# Shaping a nanobody against an antibiotic biosynthesis monooxygenase

The target is an antibiotic biosynthesis monooxygenase from Actinomycetes, or possibly one domain of it. The site spans helices, strands and loops, mixing nonpolar side chains with polar and charged ones.

Target sequence: MEGPAGPRRPPVLHHHPGLNMIGRLMTMTAHPGKGGALAAVLLRVADRLHSFPGCEIYLISQDTADPDTVHVTEVWQDEASAQAALAAPSRADGPSPAEVLALLSSPPHRTDLTVLGGVGLPTADGQP

Starting nanobody: QVQLVESGGGLVQAGGSLRLSCAASGLTLSNYDLGWFRQAPGKEREFVAAIKRDGSTEYADSVKGRFTISRDNSKNTQYLQMNSLKPEDTAVYYCAAYRLSLFSLYDLEVYWGQGTQVTVSS

Predicted structure:
Amino acid sequence: MEGPAGPRRPPVLHHHPGLNMIGRLMTMTAHPGKGGALAAVLLRVADRLHSFPGCEIYLISQDTADPDTVHVTEVWQDEASAQAALAAPSRADGPSPAEVLALLSSPPHRTDLTVLGGVGLPTADGQP
Amino acid sequence: QVQLVESGGGLVQAGGSLRLSCAASGLTLSNYDLGWFRQAPGKEREFVAAIKRDGSTEYADSVKGRFTISRDNSKNTQYLQMNSLKPEDTAVYYCAAYRLSLFSLYDLEVYWGQGTQVTVSS
């Protein structure tokens, strides 16, 4: 439950903007020679996220040192948005989790991140 | 503590049938998507069949019409009925229970069984 003014209570004007955003790094390793197929599947997932509320970044990158390793960088507006995404995808008309799981040679690695800011992100103090 | 145990593998002649079972302990299967995967000698592990939490099913083209995946949540068990078996179906079969959200990759859990050998003789 939000306090009396919660996150919307006006701060003093010199106060630095708060940071609510959730970051994730996923490292996914495909079977030998299957990195391109894995990247293609994940790009189809990314295409479906352009209208998903609270998804700020969903970036698919192939590791230059190992083409069978694909990295997914995620930034979500808040924990609630990330949790809503978890609940949504099992009924989607996109790639299935089984399809991705079949391409992987090992379990994905996840690193949870606190987003501190950067270039290419929405401003933390978007006008109310 | 989580354990998936396959049973029902063995040797069968081409055209025959086998039913694989995968019993779970330490987790409640109704909370997971379930699947079967197989690995033949010298080949990569490949998808065979899946049944999602909403009951929908998915099959690899090579087994469609011959294999049927099912789940019995009251017994915490999943099954793979394999009919019209071919020598190409020879492999170690693995059951899996997983929750993988492709949108956020937020709650990734994958549990594998130990594998059961299926051998189809010509």
């Amino acid at each position: 439950m939000e306090g009396p003014a919660g996150p919307r209570r006006p701060p003093v004007l010199h106060h630095h903007p708060g940071l609510n955003m959730i970051g994730r790094l996923m490292t996914m390793t495909a079977h030998p020679g299957k990195g391109g197929a894995l990247a293609a599947v994940l790009l189809r997932v990314a295409d479906r996220l352009h209208s998903f509320p609270g998804c700020e970044i969903y970036l698919i990158s192939q590791d230059t040192a190992d083409p069978d390793t694909v990295h997914v960088t995620e930034v979500w507006q808040d924990e609630a948005s990330a949790q809503a995404a978890l609940a949504a995808p099992s009924r989607a008309d996109g790639p299935s989790p089984a399809e991705v799981l079949a391409l992987l040679s090992s379990p994905p690695h996840r690193t949870d991140l606190t987003v501190l800011g950067g270039v290419g992100l929405p401003t933390a103090d978007g006008q109310p | 503590q989580v354990q998936l145990v396959e049973s029902g593998g063995g040797l069968v002649q081409a055209g025959g049938s086998l039913r694989l079972s995968c019993a779970a302990s330490g987790l409640t299967l109704s909370n997971y998507d379930l699947g079967w995967f197989r690995q033949a000698p010298g080949k990569e592990r490949e998808f065979v069949a899946a049944i999602k939490r909403d009951g929908s099913t998915e099959y690899a083209d090579s087994v469609k019409g011959r294999f049927t995946i099912s789940r019995d949540n009251s017994k915490n068990t999943q099954y793979l009925q394999m009919n019209s078996l071919k020598p190409e179906d020879t492999a170690v079969y693995y059951c899996a229970a997983y929750r993988l959200s492709l949108f956020s990759l937020y709650d990734l859990e994958v549990y594998w069984g130990q594998g059961t050998q299926v051998t189809v003789s010509s």

Every structure and binding outcome here comes from computation, not experiment. Numbering runs sequentially along each chain and follows no antibody scheme.

The binder's CDR3 loop makes most of the contacts, reaching target strand residues such as M26 and V72 and helix residues such as V45, L86 and L101. CDR2 and the framework add others. Each step edits the template, meaning the best design so far.

## Step 1: L100->N

Binder L100, in CDR3, rests against target P97 and V100. The prediction is that L100->N weakens binding, so the template stays.

The variant cannot be placed reliably on the target. Asparagine is near leucine in size but polar, and probably suits these nonpolar partners poorly.

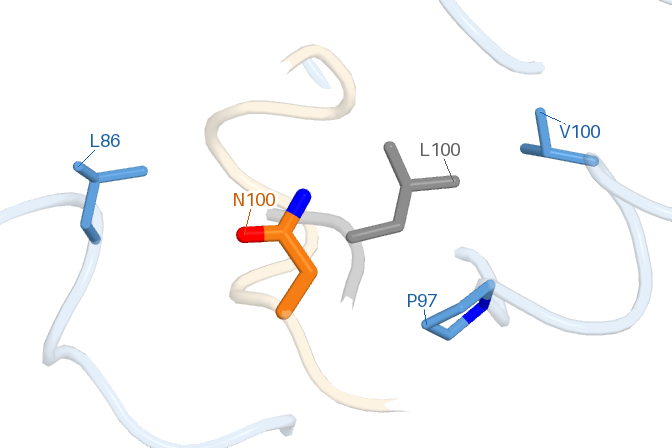
Binder L100->N near target L86, P97 and V100, with the old side chain gray, the new one orange and target residues blue. Dashes in these pictures mark polar contacts in a single prediction; the description keeps to bonds found in a majority of the models.

## Step 2: Y106->K and V110->L

In CDR3, binder Y106 touches target R24 and hydrogen-bonds to target E79, while its backbone bonds to target R110. Binder V110 touches target L101. Here is the call for the pair: predicted binding is about flat, and neither edit is kept.

The variant's placement is uncertain, so contacts cannot tell us whether the edits are neutral or cancel out.

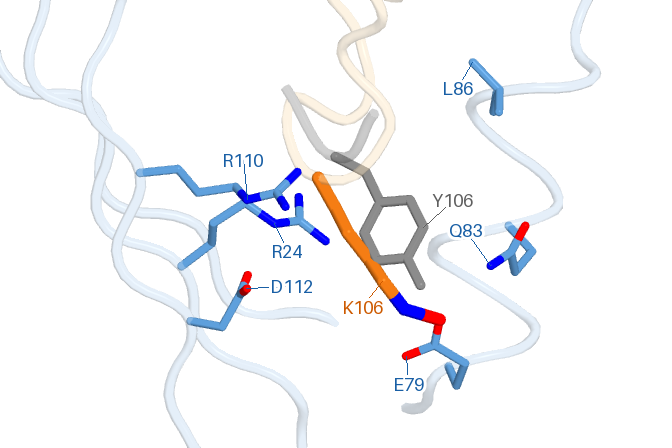
Binder Y106->K near target R24, E79 and R110.

## Step 3: E58->K

Binder E58, in CDR2, hydrogen-bonds to target S96. Following E58->K, modelled binding is reduced, and the glutamate stays.

No dependable bound structure emerges. Lysine reverses the charge and cannot accept a hydrogen bond as glutamate does, which may explain the loss.

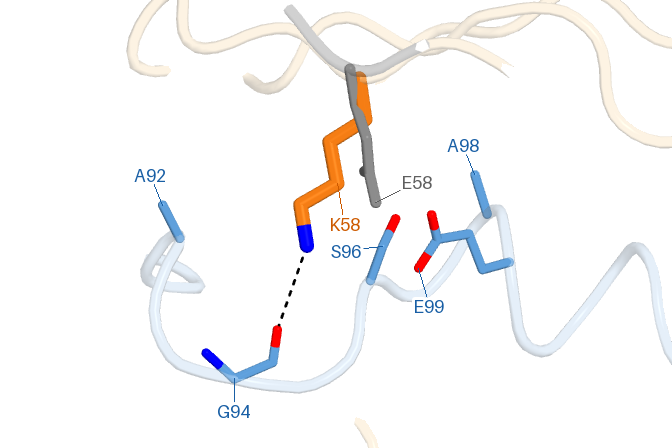
Binder E58->K near target S96, A98 and E99.

## Step 4: S104->N

Binder S104, in CDR3, lies against W76 on a target strand. The binder is modified through S104->N, and its predicted affinity holds roughly steady. The template keeps serine.

Asparagine still meets target W76, adds target A85 and hydrogen-bonds to the backbone of target A82. Binder F37 also gains target A98. These extra contacts bring no clear benefit, perhaps because burying an amide costs what they return.

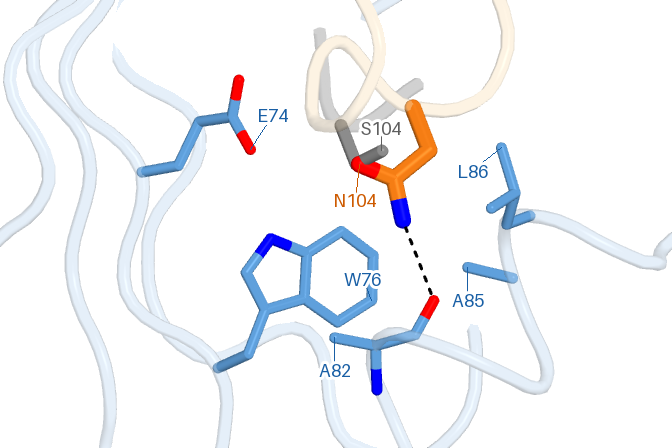
Binder S104->N near target W76, A82 and A85.

## Step 5: S104->R and L105->Y

Binder S104 touches target W76, and its CDR3 neighbor L105 touches target M26 and V72. Should both edits be adopted, the target is expected to be held more weakly. Both are dropped.

The modelled complex is too uncertain to read. Two larger side chains may crowd the target's strands, but neither can be blamed alone.

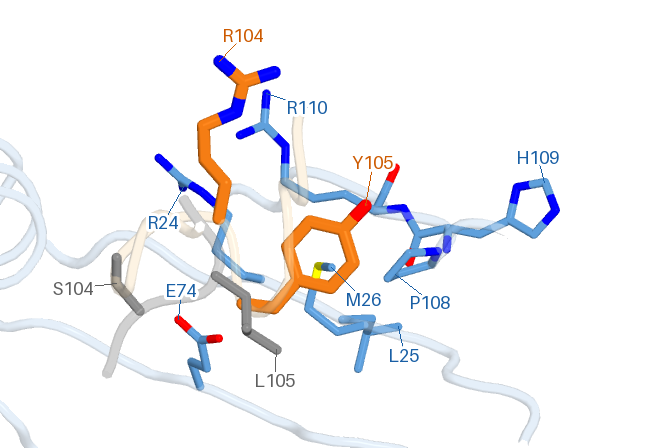
Binder S104->R and L105->Y, laid onto the earlier design's pose, near target R24, M26, E74 and R110.

## Step 6: K52->Y and Y106->R

Binder K52, in CDR2, has no consistent target contact, whereas binder Y106 engages target R24, E79 and R110. The expectation is that these edits together weaken binding, so the template stands.

Without a trustworthy structure, the cause is unclear. The loss could come from either position.

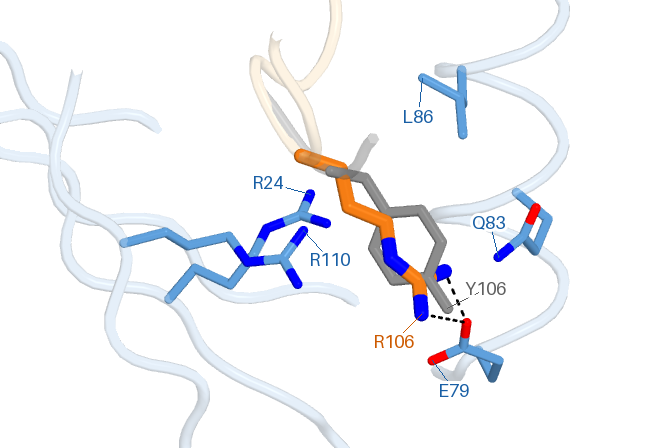
Binder Y106->R near target R24, E79 and R110.

## Step 7: L108->W

Binder L108, in CDR3, sits against target M26 and P108. Here is the call for L108->W: computed binding is up. The edit enters the template.

Tryptophan keeps both partners and also reaches target M28, L101 and L104. Elsewhere, binder S104 gains target L86, and binder L100 loses target V100. The broad ring probably covers a nonpolar patch that leucine only partly fills.

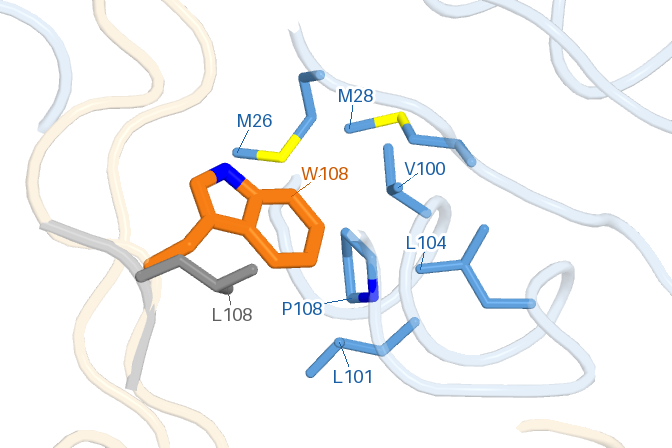
Binder L108->W near target M26, M28, L101, L104 and P108.

## Step 8: Y98->W and Y106->K

Binder Y98, in CDR3, touches target P97 and L101. Binder Y106 now touches target R24 and L86, with its backbone bonded to target R110. Following the two edits, predicted binding is enhanced, and both are carried forward.

Tryptophan keeps its predecessor's partners and adds target A98. Lysine retains target R24 and the backbone bond but loses target L86. Wider coverage of the helix by tryptophan is a plausible reason, although neither edit is tested alone.

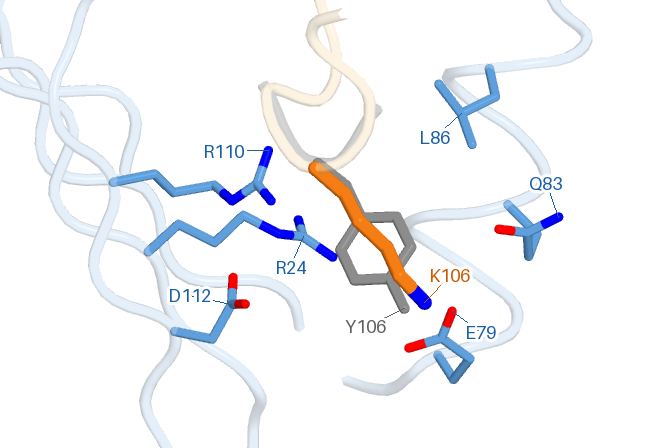
Binder Y106->K near target R24, L86 and R110.

## Step 9: L100->G

Binder L100 now leans on target P97 and L101. With the binder modified through L100->G, its computed affinity falls sharply. The template keeps leucine.

Glycine only grazes target L86. Binder S104 loses target L86, and binder L105 loses both target V72 and its backbone bond to target E74. Removing this side chain seems to unsettle the loop, perhaps also because glycine is so flexible.

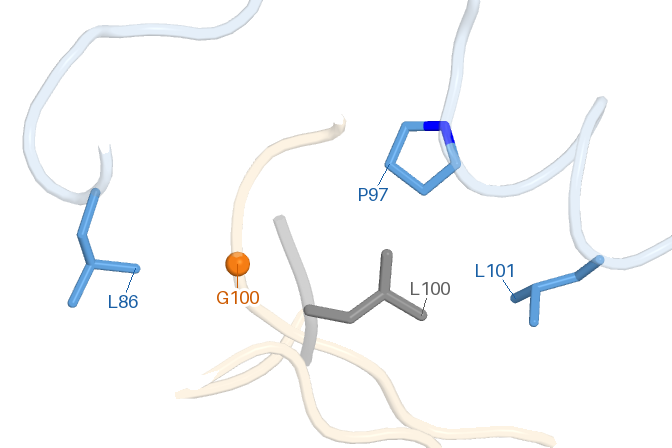
Binder L100->G near target L86, P97 and L101.

## Step 10: L100->I and F103->L

Binder L100 contacts target P97 and L101, while binder F103, also in CDR3, lies along target helix residues V45, R48 and L49. Should the pair be adopted, the target is predicted to be held more tightly. Both edits join the template.

Isoleucine keeps the same partners, the new leucine retains only target L49, and binder E58 regains its hydrogen bond to target S96. The smaller footprint does not itself explain the gain. The loop may settle more comfortably, but the credit belongs to the pair.

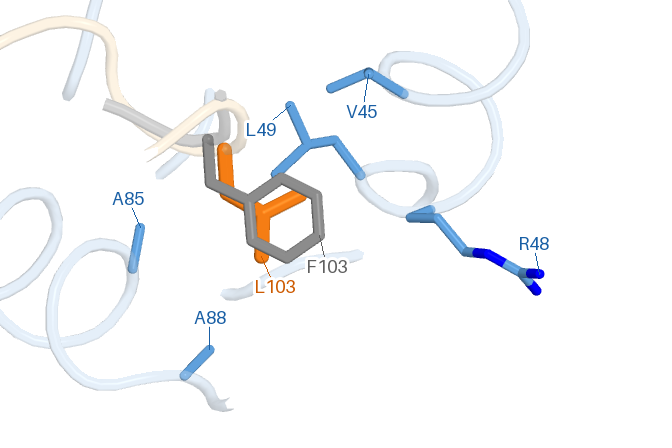
Binder F103->L near target V45, R48 and L49.

## Step 11: L105->Y and K106->L

Binder L105 touches target M26, M28, V72 and E74. Binder K106 now forms a salt bridge with target E79, besides engaging target R24, L86 and R110. The prediction is that this pair weakens binding, and it is set aside.

Tyrosine adds a hydrogen bond to target Y58 and a backbone bond to target R110. Leucine gains target Q83 but gives up the salt bridge. Binder L103 picks up target R48, while binder S104 loses target L86. The missing charge pair or the tyrosine's bulk may outweigh the additions.

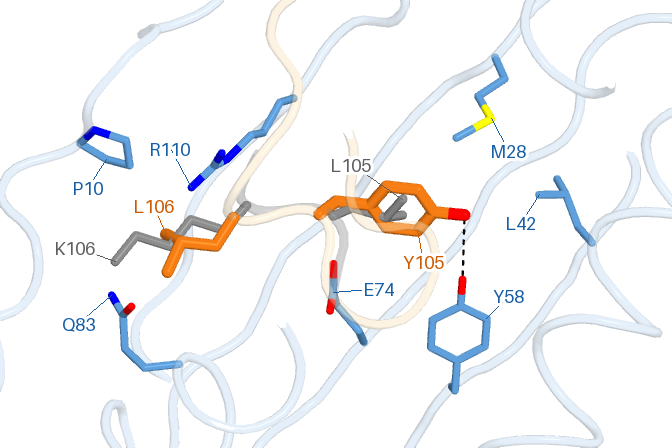
Binder L105->Y and K106->L near target M28, Y58, E74, Q83 and R110.

## Step 12: L102->W

Binder L102, in CDR3, nestles among target V45, P95, S96, P97 and V100, and its backbone hydrogen-bonds to target Y58. Here is the call for L102->W: modelled binding is far down. Leucine stays.

No reliable binding arrangement is found. The likely reading is that this pocket fits leucine closely and cannot take a large, rigid ring.

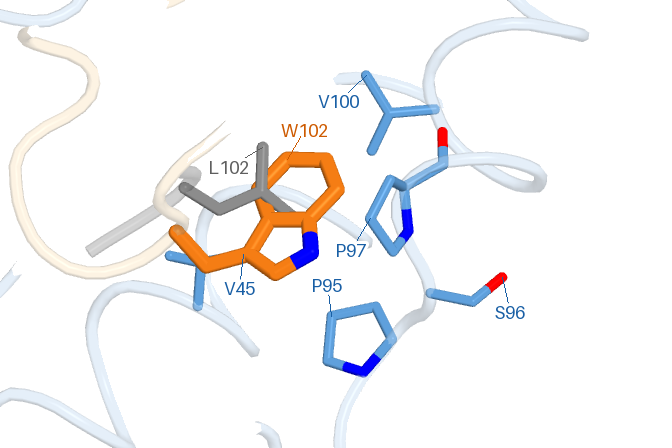
Binder L102->W near target V45, P95, P97 and V100.

## Step 13: L105->G

Binder L105 covers target M26, M28, V72 and E74, with a backbone bond to the last. Following L105->G, predicted binding is reduced, and the template is unchanged.

Glycine keeps only the backbone bond. Binder W108 gains target V100, and binder S104 loses target L86. The bond alone apparently cannot make up for nonpolar contact with the strands.

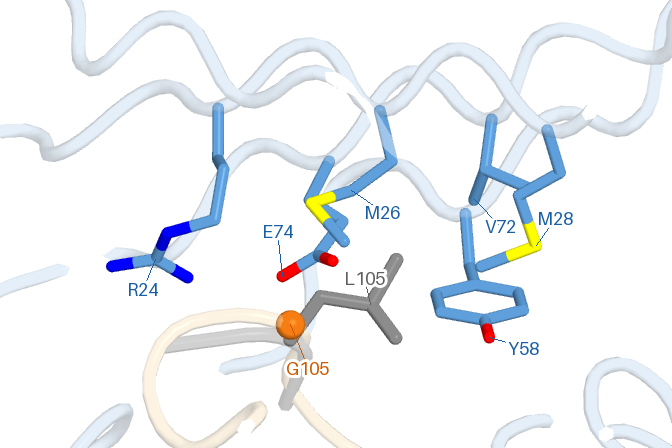
Binder L105->G near target M26, M28, V72 and E74.

## Step 14: L102->M and W108->F

Binder L102 fills the pocket by target V45 and P97, and binder W108 covers target M26, M28, L104 and P108. The binder is modified through both edits, and its predicted affinity falls steeply. Neither is kept.

Methionine touches the same pocket residues but loses the backbone bond to target Y58. Phenylalanine keeps tryptophan's partners and adds target V100 and L101. Binder E58 loses its bond to target S96, and binder W98 loses target A98. The lost hydrogen bonds suggest poorer seating, which either edit could cause.

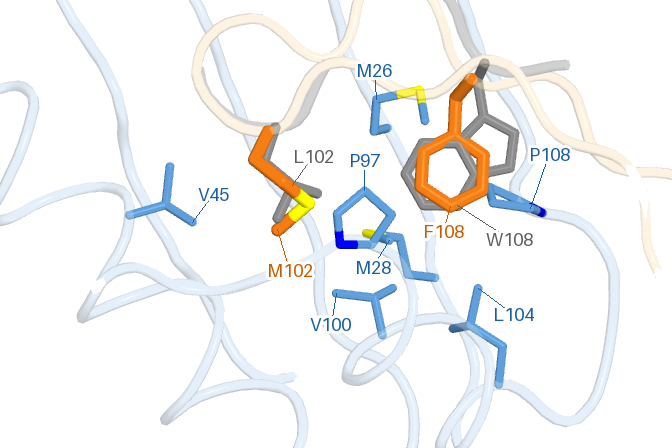
Binder L102->M and W108->F near target M26, M28, V45, P97 and V100.

## Step 15: D107->N

Binder D107, in CDR3, touches target L86. Should D107->N be adopted, the target is expected to be held about equally tightly. The template keeps aspartate.

Asparagine makes the same contact with a similar shape, so the charge probably matters little here.

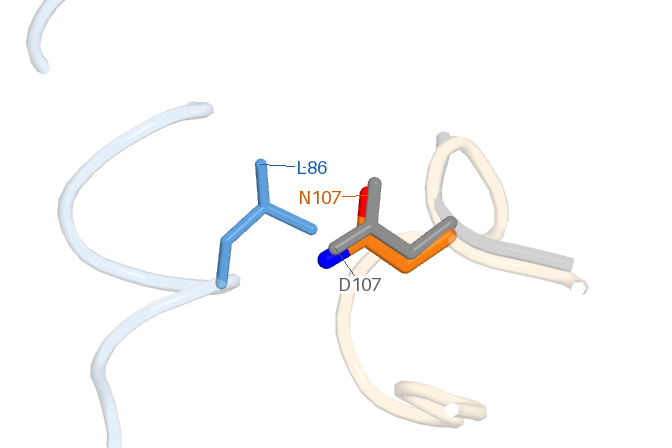
Binder D107->N beside target L86.

## Step 16: S104->F

Binder S104 now hydrogen-bonds to target R24 and touches target W76 and L86. The expectation is that S104->F weakens binding, so serine remains.

Phenylalanine adds target I22 and A82 but forfeits the hydrogen bond, and binder K106 and D107 both lose target L86. The ring may displace its neighbors in a way that serine and asparagine do not.

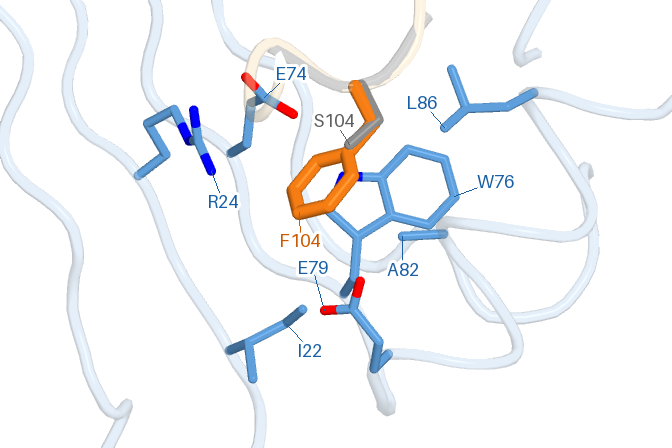
Binder S104->F near target I22, R24, W76, A82 and L86.

## What this target wants from a binder

The best design is the template from step 10, carrying Y98->W, L100->I, F103->L, Y106->K and L108->W. Its predicted binding is far better than the starting design's, and its interface is modelled with confidence.

Final nanobody: QVQLVESGGGLVQAGGSLRLSCAASGLTLSNYDLGWFRQAPGKEREFVAAIKRDGSTEYADSVKGRFTISRDNSKNTQYLQMNSLKPEDTAVYYCAAWRISLLSLKDWEVYWGQGTQVTVSS

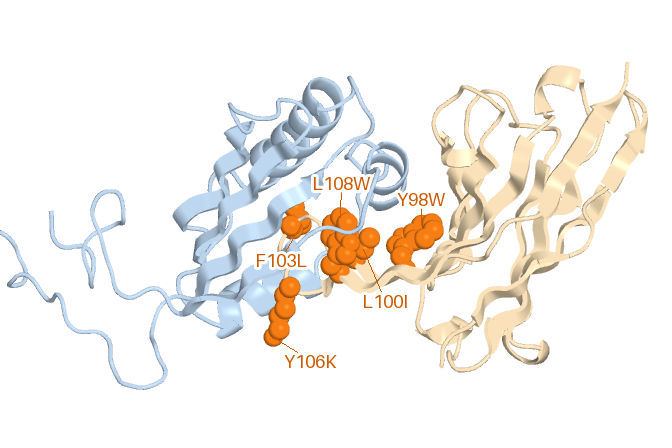
The whole final complex, with the target pale blue, the binder pale orange and side chains that differ from the start as orange spheres.

The predictions favor a CDR3 with nonpolar side chains sized to each patch. Binder position 100 suits leucine or isoleucine against target P97 and L101. Leucine is favored at binder 102, in the pocket by target V45, and at binder 105, over the strands. Binder 108 has room for tryptophan beside target M26 and M28, the only gain traced to a single edit. Binder W98, I100, L103 and K106 improve the predictions as members of pairs.

Around this core, the predictions favor keeping the polar links: binder E58 to target S96, binder K106 to target E79, and the CDR3 backbone to target Y58, E74 and R110. Binder 104 suits a small polar residue, and binder 107 tolerates losing its charge.

They disfavor glycine at binder 100 or 105, asparagine at binder 100, lysine at binder 58, and bulky rings at binder 102 or 104. Tyrosine at binder 105 is suspect, though tested only in pairs. Extra contacts alone are a poor guide, and the predictions favor side chains that fit their patch while leaving the rest of the loop seated.